# Mutations in a nanobody designed against a Corynebacterium thioredoxin family protein

The starting design was a 124-residue nanobody (VHH) modelled against a helix and a neighbouring strand of a Corynebacterium thioredoxin family protein. All structures, and every gain, loss or neutral effect below, were computed rather than measured.

Target: MKQVELMVRATCGSCERVAAQIAPVVEQCGAQLTLVDVDASPSLNAEFGDRVPVVVIDGEEFACWEVDNADLAEALSE

Starting nanobody: QVQLQQSGGGLVQAGGSLRLSCAASGRTFSNYAMGWFRQAPGKEREFVGGISSRGGRTTYADSVRGRFTISRDDAKATVYLQMNSLKPEDTAVYYCATPEPSYYSGRSPVKVIWGQGTQVTVSS

The predicted pose of the binder on its target:
């Protein structure tokens, strides 16, 4: 089962929109979506804080800011 | 816990318009981002569009851009999908959905909360 992490911040409205966009696709593909608050960790903040939202699949960055659901579904099917 | 109640829908002729509603109920409202999806018979569920929790920023699938508009009324805890210039290809069951994180201060597994679905049928 693939693990999808969406790197987010509490003050990021576009992060919430992207979560709503991808969560059903991640579920339909049999993967798990987890929201990761970058402000809970100094290392996550340093890596992702200026670029949220960031989609990470099994530890590898897939996309930031915007994501295409068809591309995501294809990546989760591999 | 959030529940989503859909209303609207029905039968309409090509070129017509419909407005779907998705009302959130439960203990907490205000910061919902919402996605709209649809599933035609024999097809996979596809993303139609979404709206952010604040400011109302929207995005749309290419197949509906310019014809469909998503809006929100935060006082009523309701998100709308206005569908104009409807085509027979828009015939589907339409769903609203929102992610519900169980815990947000660090790592929050997401559960998708779905509306019950609303049939839209566009006759030629």
């Amino acid at each position: 089962m693939k693990q999808v992490e969406l790197m987010v911040r509490a003050t990021c409205g576009s992060c919430e929109r992207v979560a709503a966009q991808i969560a059903p696709v991640v579920e339909q593909c049999g993967a798990q979506l987890t929201l990761v608050d970058v402000d809970a960790s100094p290392s996550l903040n340093a890596e992702f804080g200026d670029r949220v939202p960031v989609v990470v699949i099994d530890g590898e960055e897939f996309a930031c800011w915007e994501v295409d659901n068809a591309d995501l579904a294809e990546a989760l099917s591999e | 816990q959030v529940q989503l109640q859909q209303s609207g829908g029905g039968l309409v002729q090509a070129g017509g318009s419909l407005r779907l509603s998705c009302a959130a109920s439960g203990r907490t409202f205000s910061n919902y981002a919402m996605g709209w999806f649809r599933q035609a018979p024999g097809k996979e569920r596809e993303f139609v569009g979404g709206i952010s929790s604040r400011g109302g920023r929207t995005t749309y699938a290419d197949s509906v851009r310019g014809r469909f508009t998503i809006s929100r009324d935060d006082a009523k805890a309701t998100v709308y999908l206005q569908m104009n210039s409807l085509k027979p290809e828009d015939t589907a069951v339409y769903y609203c959905a929102t992610p519900e994180p169980s815990y947000y201060s660090g790592r929050s597994p997401v559960k998708v909360i779905w509306g019950q679905g609303t049939q839209v049928t566009v006759s030629s």

Numbering is sequential along each chain, not by an antibody scheme. Along the target helix, nanobody Ala33, Ser52 and Ser53 met Glu16 and Arg17, Pro99 covered Ala19 and Ala20, and Val112 and framework aromatics contacted the stretch from Gln21 to Glu27. In CDR3, Gly106, Ser108 and Val110 formed backbone hydrogen bonds with target strand residues Asp37, Leu35 and Leu33, and Arg107 made a salt bridge with target Glu5.

All mutations were in the nanobody, and each mutant was compared with the parent sequence, the best design up to that point.

## 1. A33Q+P99M+V112A

Ala33 (CDR1) had contacted target Glu16, while CDR3 residues Pro99 and Val112 covered Ala19 and Ala20, and Ala23, Pro24 and Glu27, respectively. The mutant came out far behind in the prediction, with no reliable binding mode. Three helix contacts changed at once, so no single mutation could be blamed.

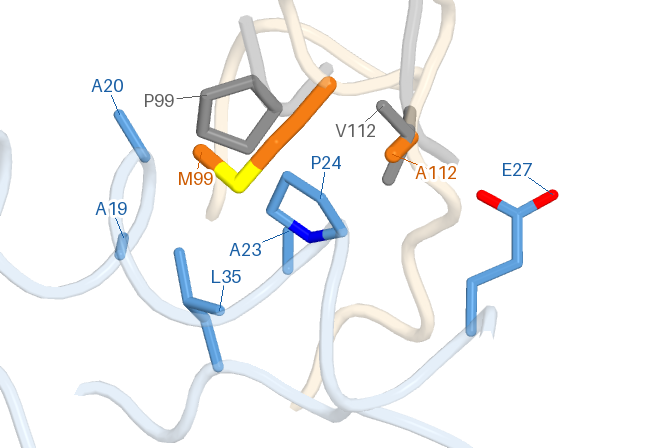
P99M and V112A near target Ala19, Ala20, Ala23, Pro24 and Glu27, with old side chains gray, new ones orange and target residues blue. These views use one predicted model apiece and draw its polar contacts as dashes; the description keeps to bonds found in a majority of the models.

## 2. S53N+Y104G+V112F

Ser53 (CDR2) had hydrogen-bonded to target Glu16, Tyr104 (CDR3) grazed Ala10 and Asp37, and Val112 rested on the helix. Predicted affinity was much lower, and the nanobody could not be placed with confidence. Crowding by phenylalanine or a loop loosened by glycine might have contributed.

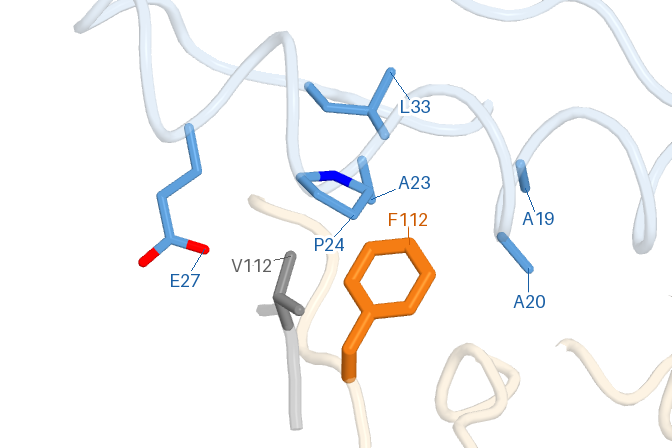
V112F near target Ala23, Pro24 and Glu27.

## 3. R57S

Arg57 (CDR2) had only brushed target Arg17. The modelled interface improved greatly, and the mutant became the parent sequence. Ser57 hydrogen-bonded to Arg17, while nanobody Ser52 traded its contact with Arg17 for one with Gly13. The likely benefit was replacing a repelling positive charge with a small hydrogen-bond acceptor.

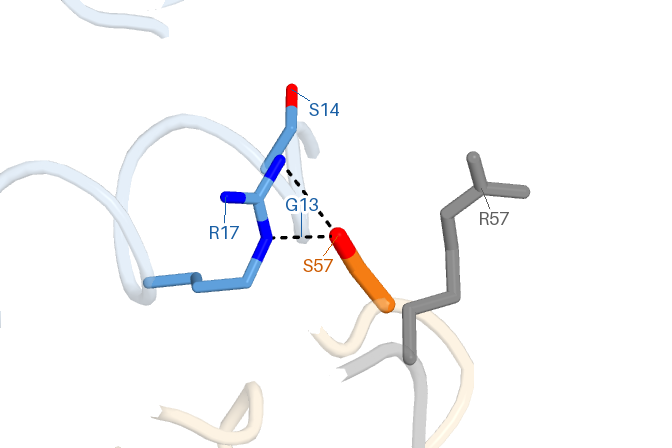
R57S beside target Gly13, Ser14 and Arg17.

## 4. G35W+G50W+Y104F

Gly35 (CDR1) and Gly50 (CDR2) had made marginal contact with target Ala20 and Arg17, respectively. Tyr104 now lay against Val8 and Leu35 and hydrogen-bonded to the Arg9 backbone. This mutant fell far behind in the prediction, yielding no dependable pose. Two tryptophans may have overfilled the space against the helix, and phenylalanine lacks tyrosine's hydrogen-bonding hydroxyl.

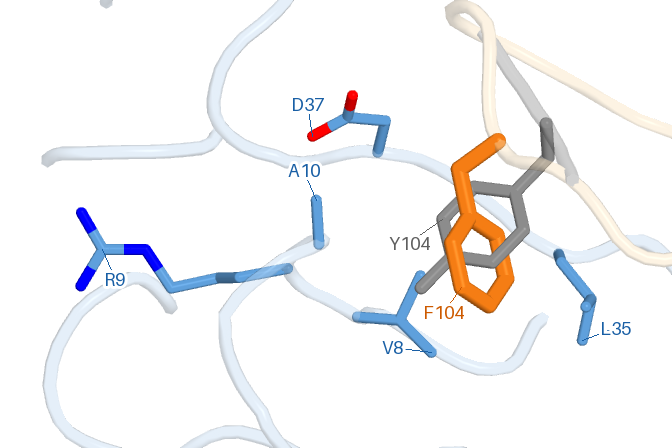
Y104F near target Val8, Arg9 and Leu35.

## 5. R54Q+P99V

Arg54 (CDR2) had grazed target Glu16, and Pro99 covered Ala19 and Ala20. Predicted affinity was higher, and both mutations were carried forward. Gln54 had no lasting target contact, Val99 rested on Ala19, and Ser53 lost a backbone hydrogen bond to Glu16. Valine plausibly suits this small nonpolar patch, but the contacts did not explain the gain or assign it to either mutation.

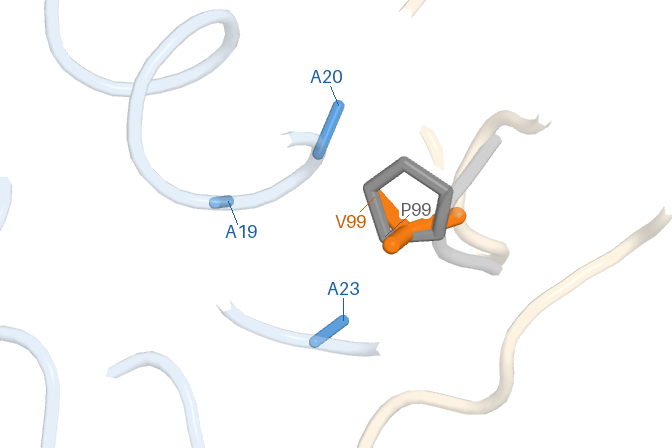
P99V facing target Ala19, Ala20 and Ala23.

## 6. Q54N+V112I

Gln54 had been largely clear of the target, whereas Val112 met Ala23, Pro24 and Glu27. The prediction was essentially unchanged, and the parent sequence was kept. Asn54 also stayed clear and Ile112 retained valine's partners, suggesting room for one more carbon at position 112.

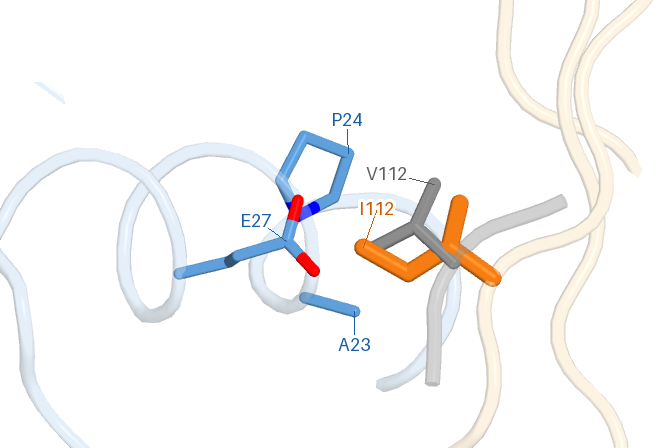
V112I against target Ala23, Pro24 and Glu27.

## 7. S52R+S53I+T58I

These CDR2 residues had touched the target only lightly: Ser52 at Gly13 and Arg17, Ser53 at Glu16, and Thr58 at Arg17. The modelled interface deteriorated sharply. Arg52 gained a salt bridge with Glu16 and a hydrogen bond to the Gly13 backbone, while the isoleucines added little. Positive charge near target Arg17, or added bulk, may have outweighed the new bonds.

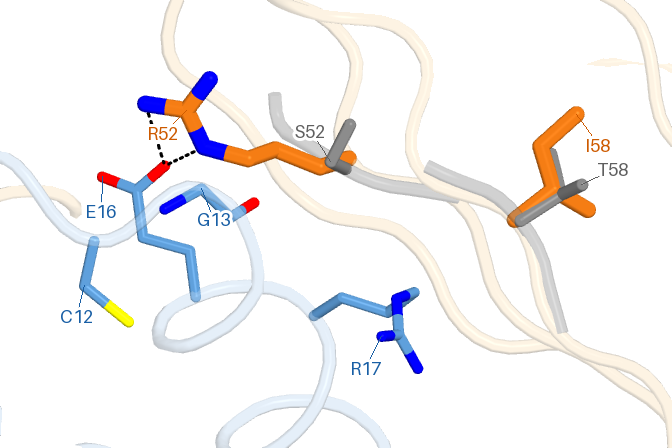
S52R and T58I near target Gly13, Glu16 and Arg17.

## 8. G35L

Gly35 had sat just within reach of target Ala20. Predicted affinity was far lower with leucine. The new side chain pressed against Ala20, but nanobody Phe37 lost contact with Gln21, and Val99 with Ala19. Leucine probably acted as a wedge, holding its neighbours off the helix.

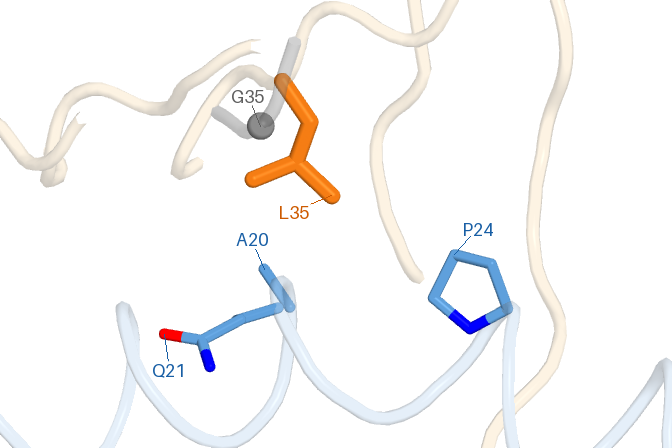
G35L facing target Ala20, Gln21 and Pro24.

## 9. G35L+T59W

Gly35 had skimmed target Ala20, and Thr59 (CDR2) lay against Arg17. The pair came out well behind in the prediction. Leu35 and Trp59 contacted those same partners, and despite some gains elsewhere, the losses seen with G35L recurred and the Ser57 hydrogen bond to Arg17 disappeared. Tryptophan evidently did not offset the leucine.

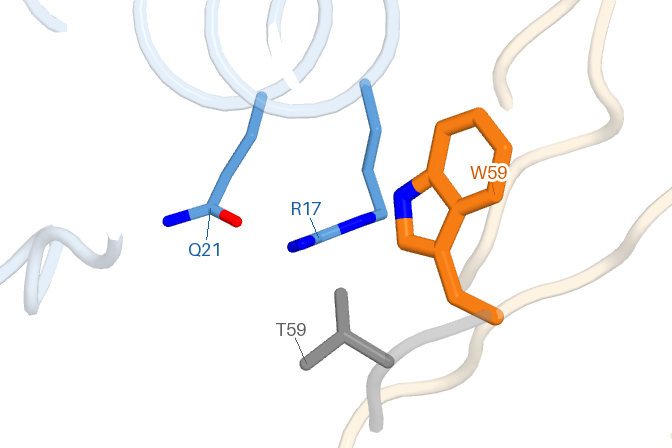
T59W beside target Arg17 and Gln21.

## 10. S108K

Ser108 (CDR3) had formed a backbone-to-backbone hydrogen bond with target Leu35. Predicted affinity was much lower. Lys108 kept that bond, so the contacts offered no explanation.

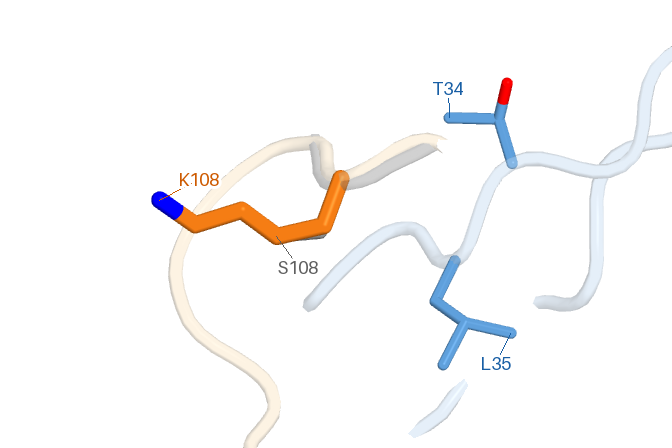
S108K alongside target Thr34 and Leu35.

## 11. E100T

Glu100 (CDR3) had no persistent target contact. The mutant came out about level in the prediction and was not adopted. Thr100 also stayed off the target, which probably explains why removing the charge mattered little.

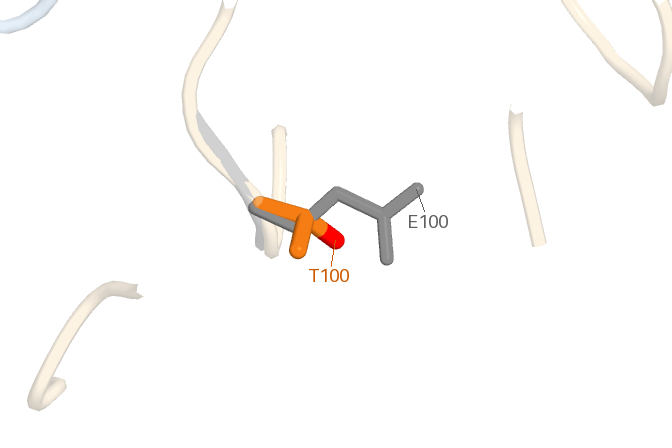
E100T, with no target residue close enough to be drawn.

## 12. P101L+V112I

Pro101 (CDR3) had no stable target contact in the parent sequence, and Val112 met Ala23, Pro24 and Glu27. The modelled interface was about as good as before, so the parent sequence stayed. Leu101 reached target Glu16 and Leu35, and Ile112 kept valine's contacts. Nanobody Tyr103 gained Leu35 and Asp37 as Tyr104 lost Val8 and Leu35, so gains and losses may have cancelled.

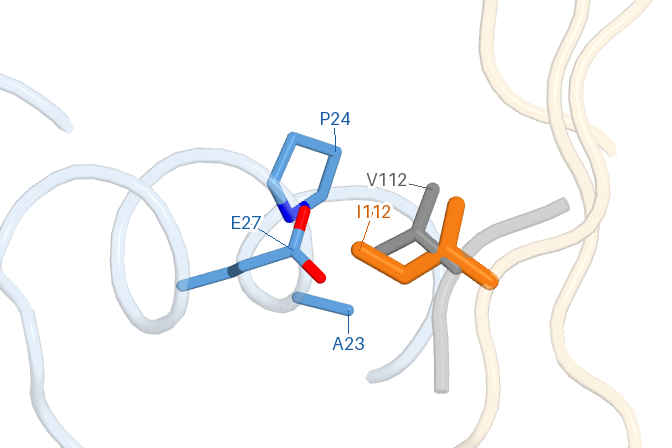
V112I beside target Ala23, Pro24 and Glu27.

## 13. E100T+P101L+V112I

Glu100 and Pro101 had lacked lasting target contacts, while Val112 lay on the helix. This combination came out ahead in the prediction and became the parent sequence. Leu101 again spanned target Glu16 and Leu35, Ile112 kept valine's partners, and Tyr103 replaced Tyr104 against Leu35. Val99 regained Ala20, although Val110 lost its backbone bond to Leu33.

Only E100T distinguished this mutant from the previous one, yet it had been neutral alone and Thr100 remained off the target. The benefit therefore appeared to depend on the combination, perhaps through the shape of CDR3.

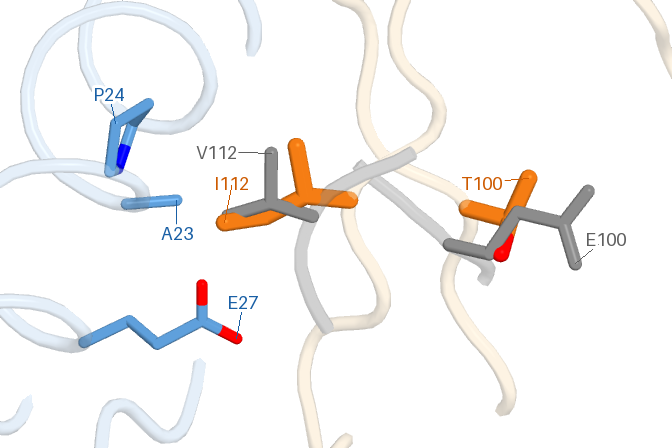
V112I and E100T, shown with target Ala23, Pro24 and Glu27.

## 14. Y103I

Tyr103 (CDR3) had rested against target Leu35. Predicted affinity was lower, and the mutation was dropped. Ile103 made no sustained contact, although Val110 gained contact with Leu35 and recovered its bond to Leu33. Isoleucine probably lacked the reach of the aromatic ring.

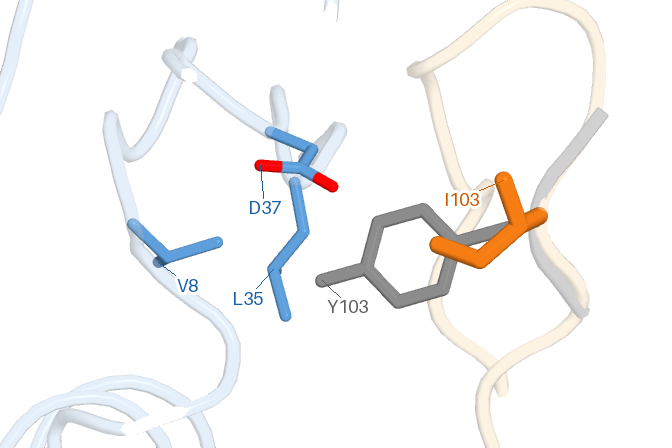
Y103I near target Val8, Leu35 and Asp37.

## 15. G35A+T59V+R107P

Gly35 had grazed target Ala20, Thr59 contacted Arg17, and Arg107 paired with Glu5 while lying across Thr34 and Val36. The modelled interface deteriorated. Ala35 met Ala20 and Val59 kept Arg17, but Pro107 retained only Val36. The hydrogen bonds from Ser57 to Arg17 and from Gly106 to Asp37 also vanished. Losing the salt bridge and distorting the strand pairing were plausible causes, though no mutation was isolated.

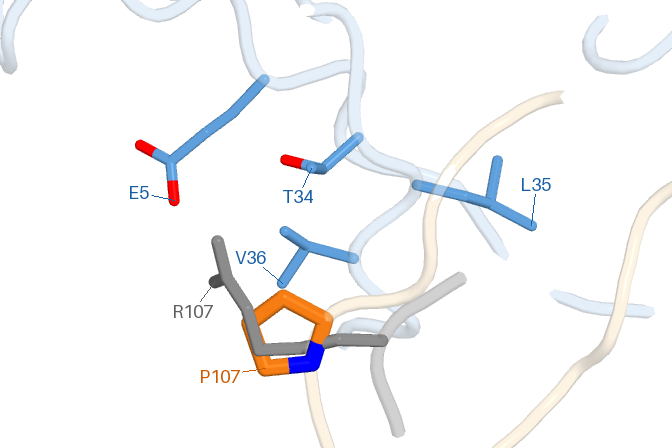
R107P near target Glu5, Thr34 and Val36.

## 16. G35I+L101R

Gly35 had been in slight contact with target Ala20, and Leu101 spanned Glu16 and Leu35. The prediction put this mutant far behind. Ile35 contacted Arg17, Ala20 and Gln21, and Arg101 formed a salt bridge with Glu16 while keeping Leu35, but Ser57 lost its bond to Arg17. Bulk at position 35 was again a likely cause, although a cost from the arginine could not be excluded.

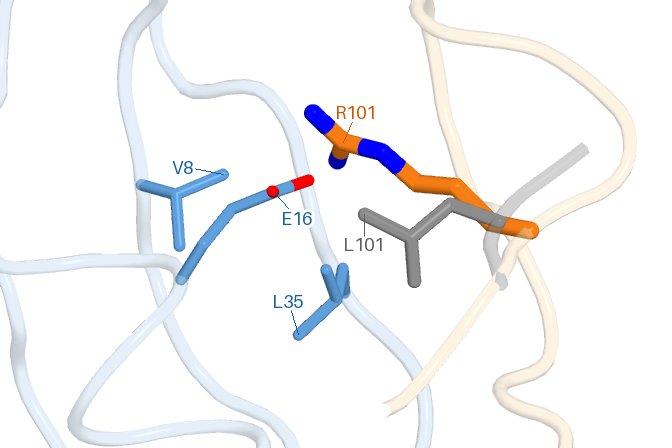
L101R near target Val8, Glu16 and Leu35.

## 17. T58R+V110W

Thr58 had brushed target Arg17, and Val110 (CDR3) lay against Leu33. Predicted affinity was markedly lower. Arg58 remained marginal, while Trp110 contacted Ala23, Glu27 and Leu33 and hydrogen-bonded to the Leu33 backbone. Repulsion from Arg17 or crowding between helix and strand may have outweighed these contacts.

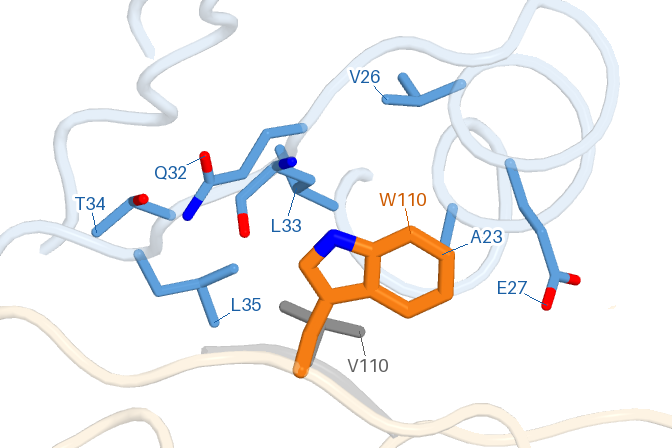
V110W among target Ala23, Glu27 and Leu33.

## The final design and what the target favors

Mutant 13 was the best overall, carrying R54Q+R57S+P99V+E100T+P101L+V112I. It came out far ahead of the starting design in the prediction, with a confidently modelled interface.

Final nanobody: QVQLQQSGGGLVQAGGSLRLSCAASGRTFSNYAMGWFRQAPGKEREFVGGISSQGGSTTYADSVRGRFTISRDDAKATVYLQMNSLKPEDTAVYYCATVTLSYYSGRSPVKIIWGQGTQVTVSS

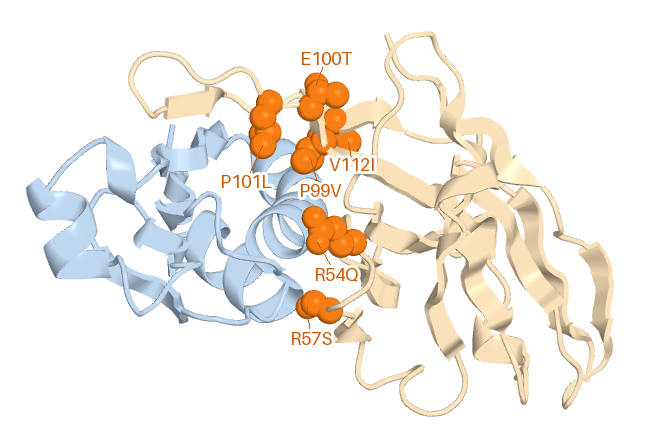
The final complex, with the target pale blue, the nanobody pale orange and side chains that differ from the start as orange spheres.

Along the target helix, the predictions favored a small hydrogen-bond acceptor, Ser57, facing Arg17. The best design placed moderate aliphatic side chains on the nonpolar surface: Val99 on Ala19 and Ala20, Ile112 on Ala23 and Pro24, and Leu101 between Glu16 and Leu35. Framework Phe37, Phe47 and Trp114 covered target Gln21 and Pro24.

Along the target strand, the predictions favored keeping the backbone pairing of Gly106 and Ser108, with Arg107 opposite Glu5, aromatic Tyr103 on Leu35 and compact Val110 on Leu33.

The predictions argued against replacing nanobody Gly35: every mutant that did so fell behind, although only leucine was tested alone. They also disfavored lysine at position 108 and arginine in CDR2 near target Arg17, most clearly at position 57. Larger side chains often added contacts or salt bridges in mutants with lower predicted affinity, suggesting that a close, uncrowded fit mattered more on this target.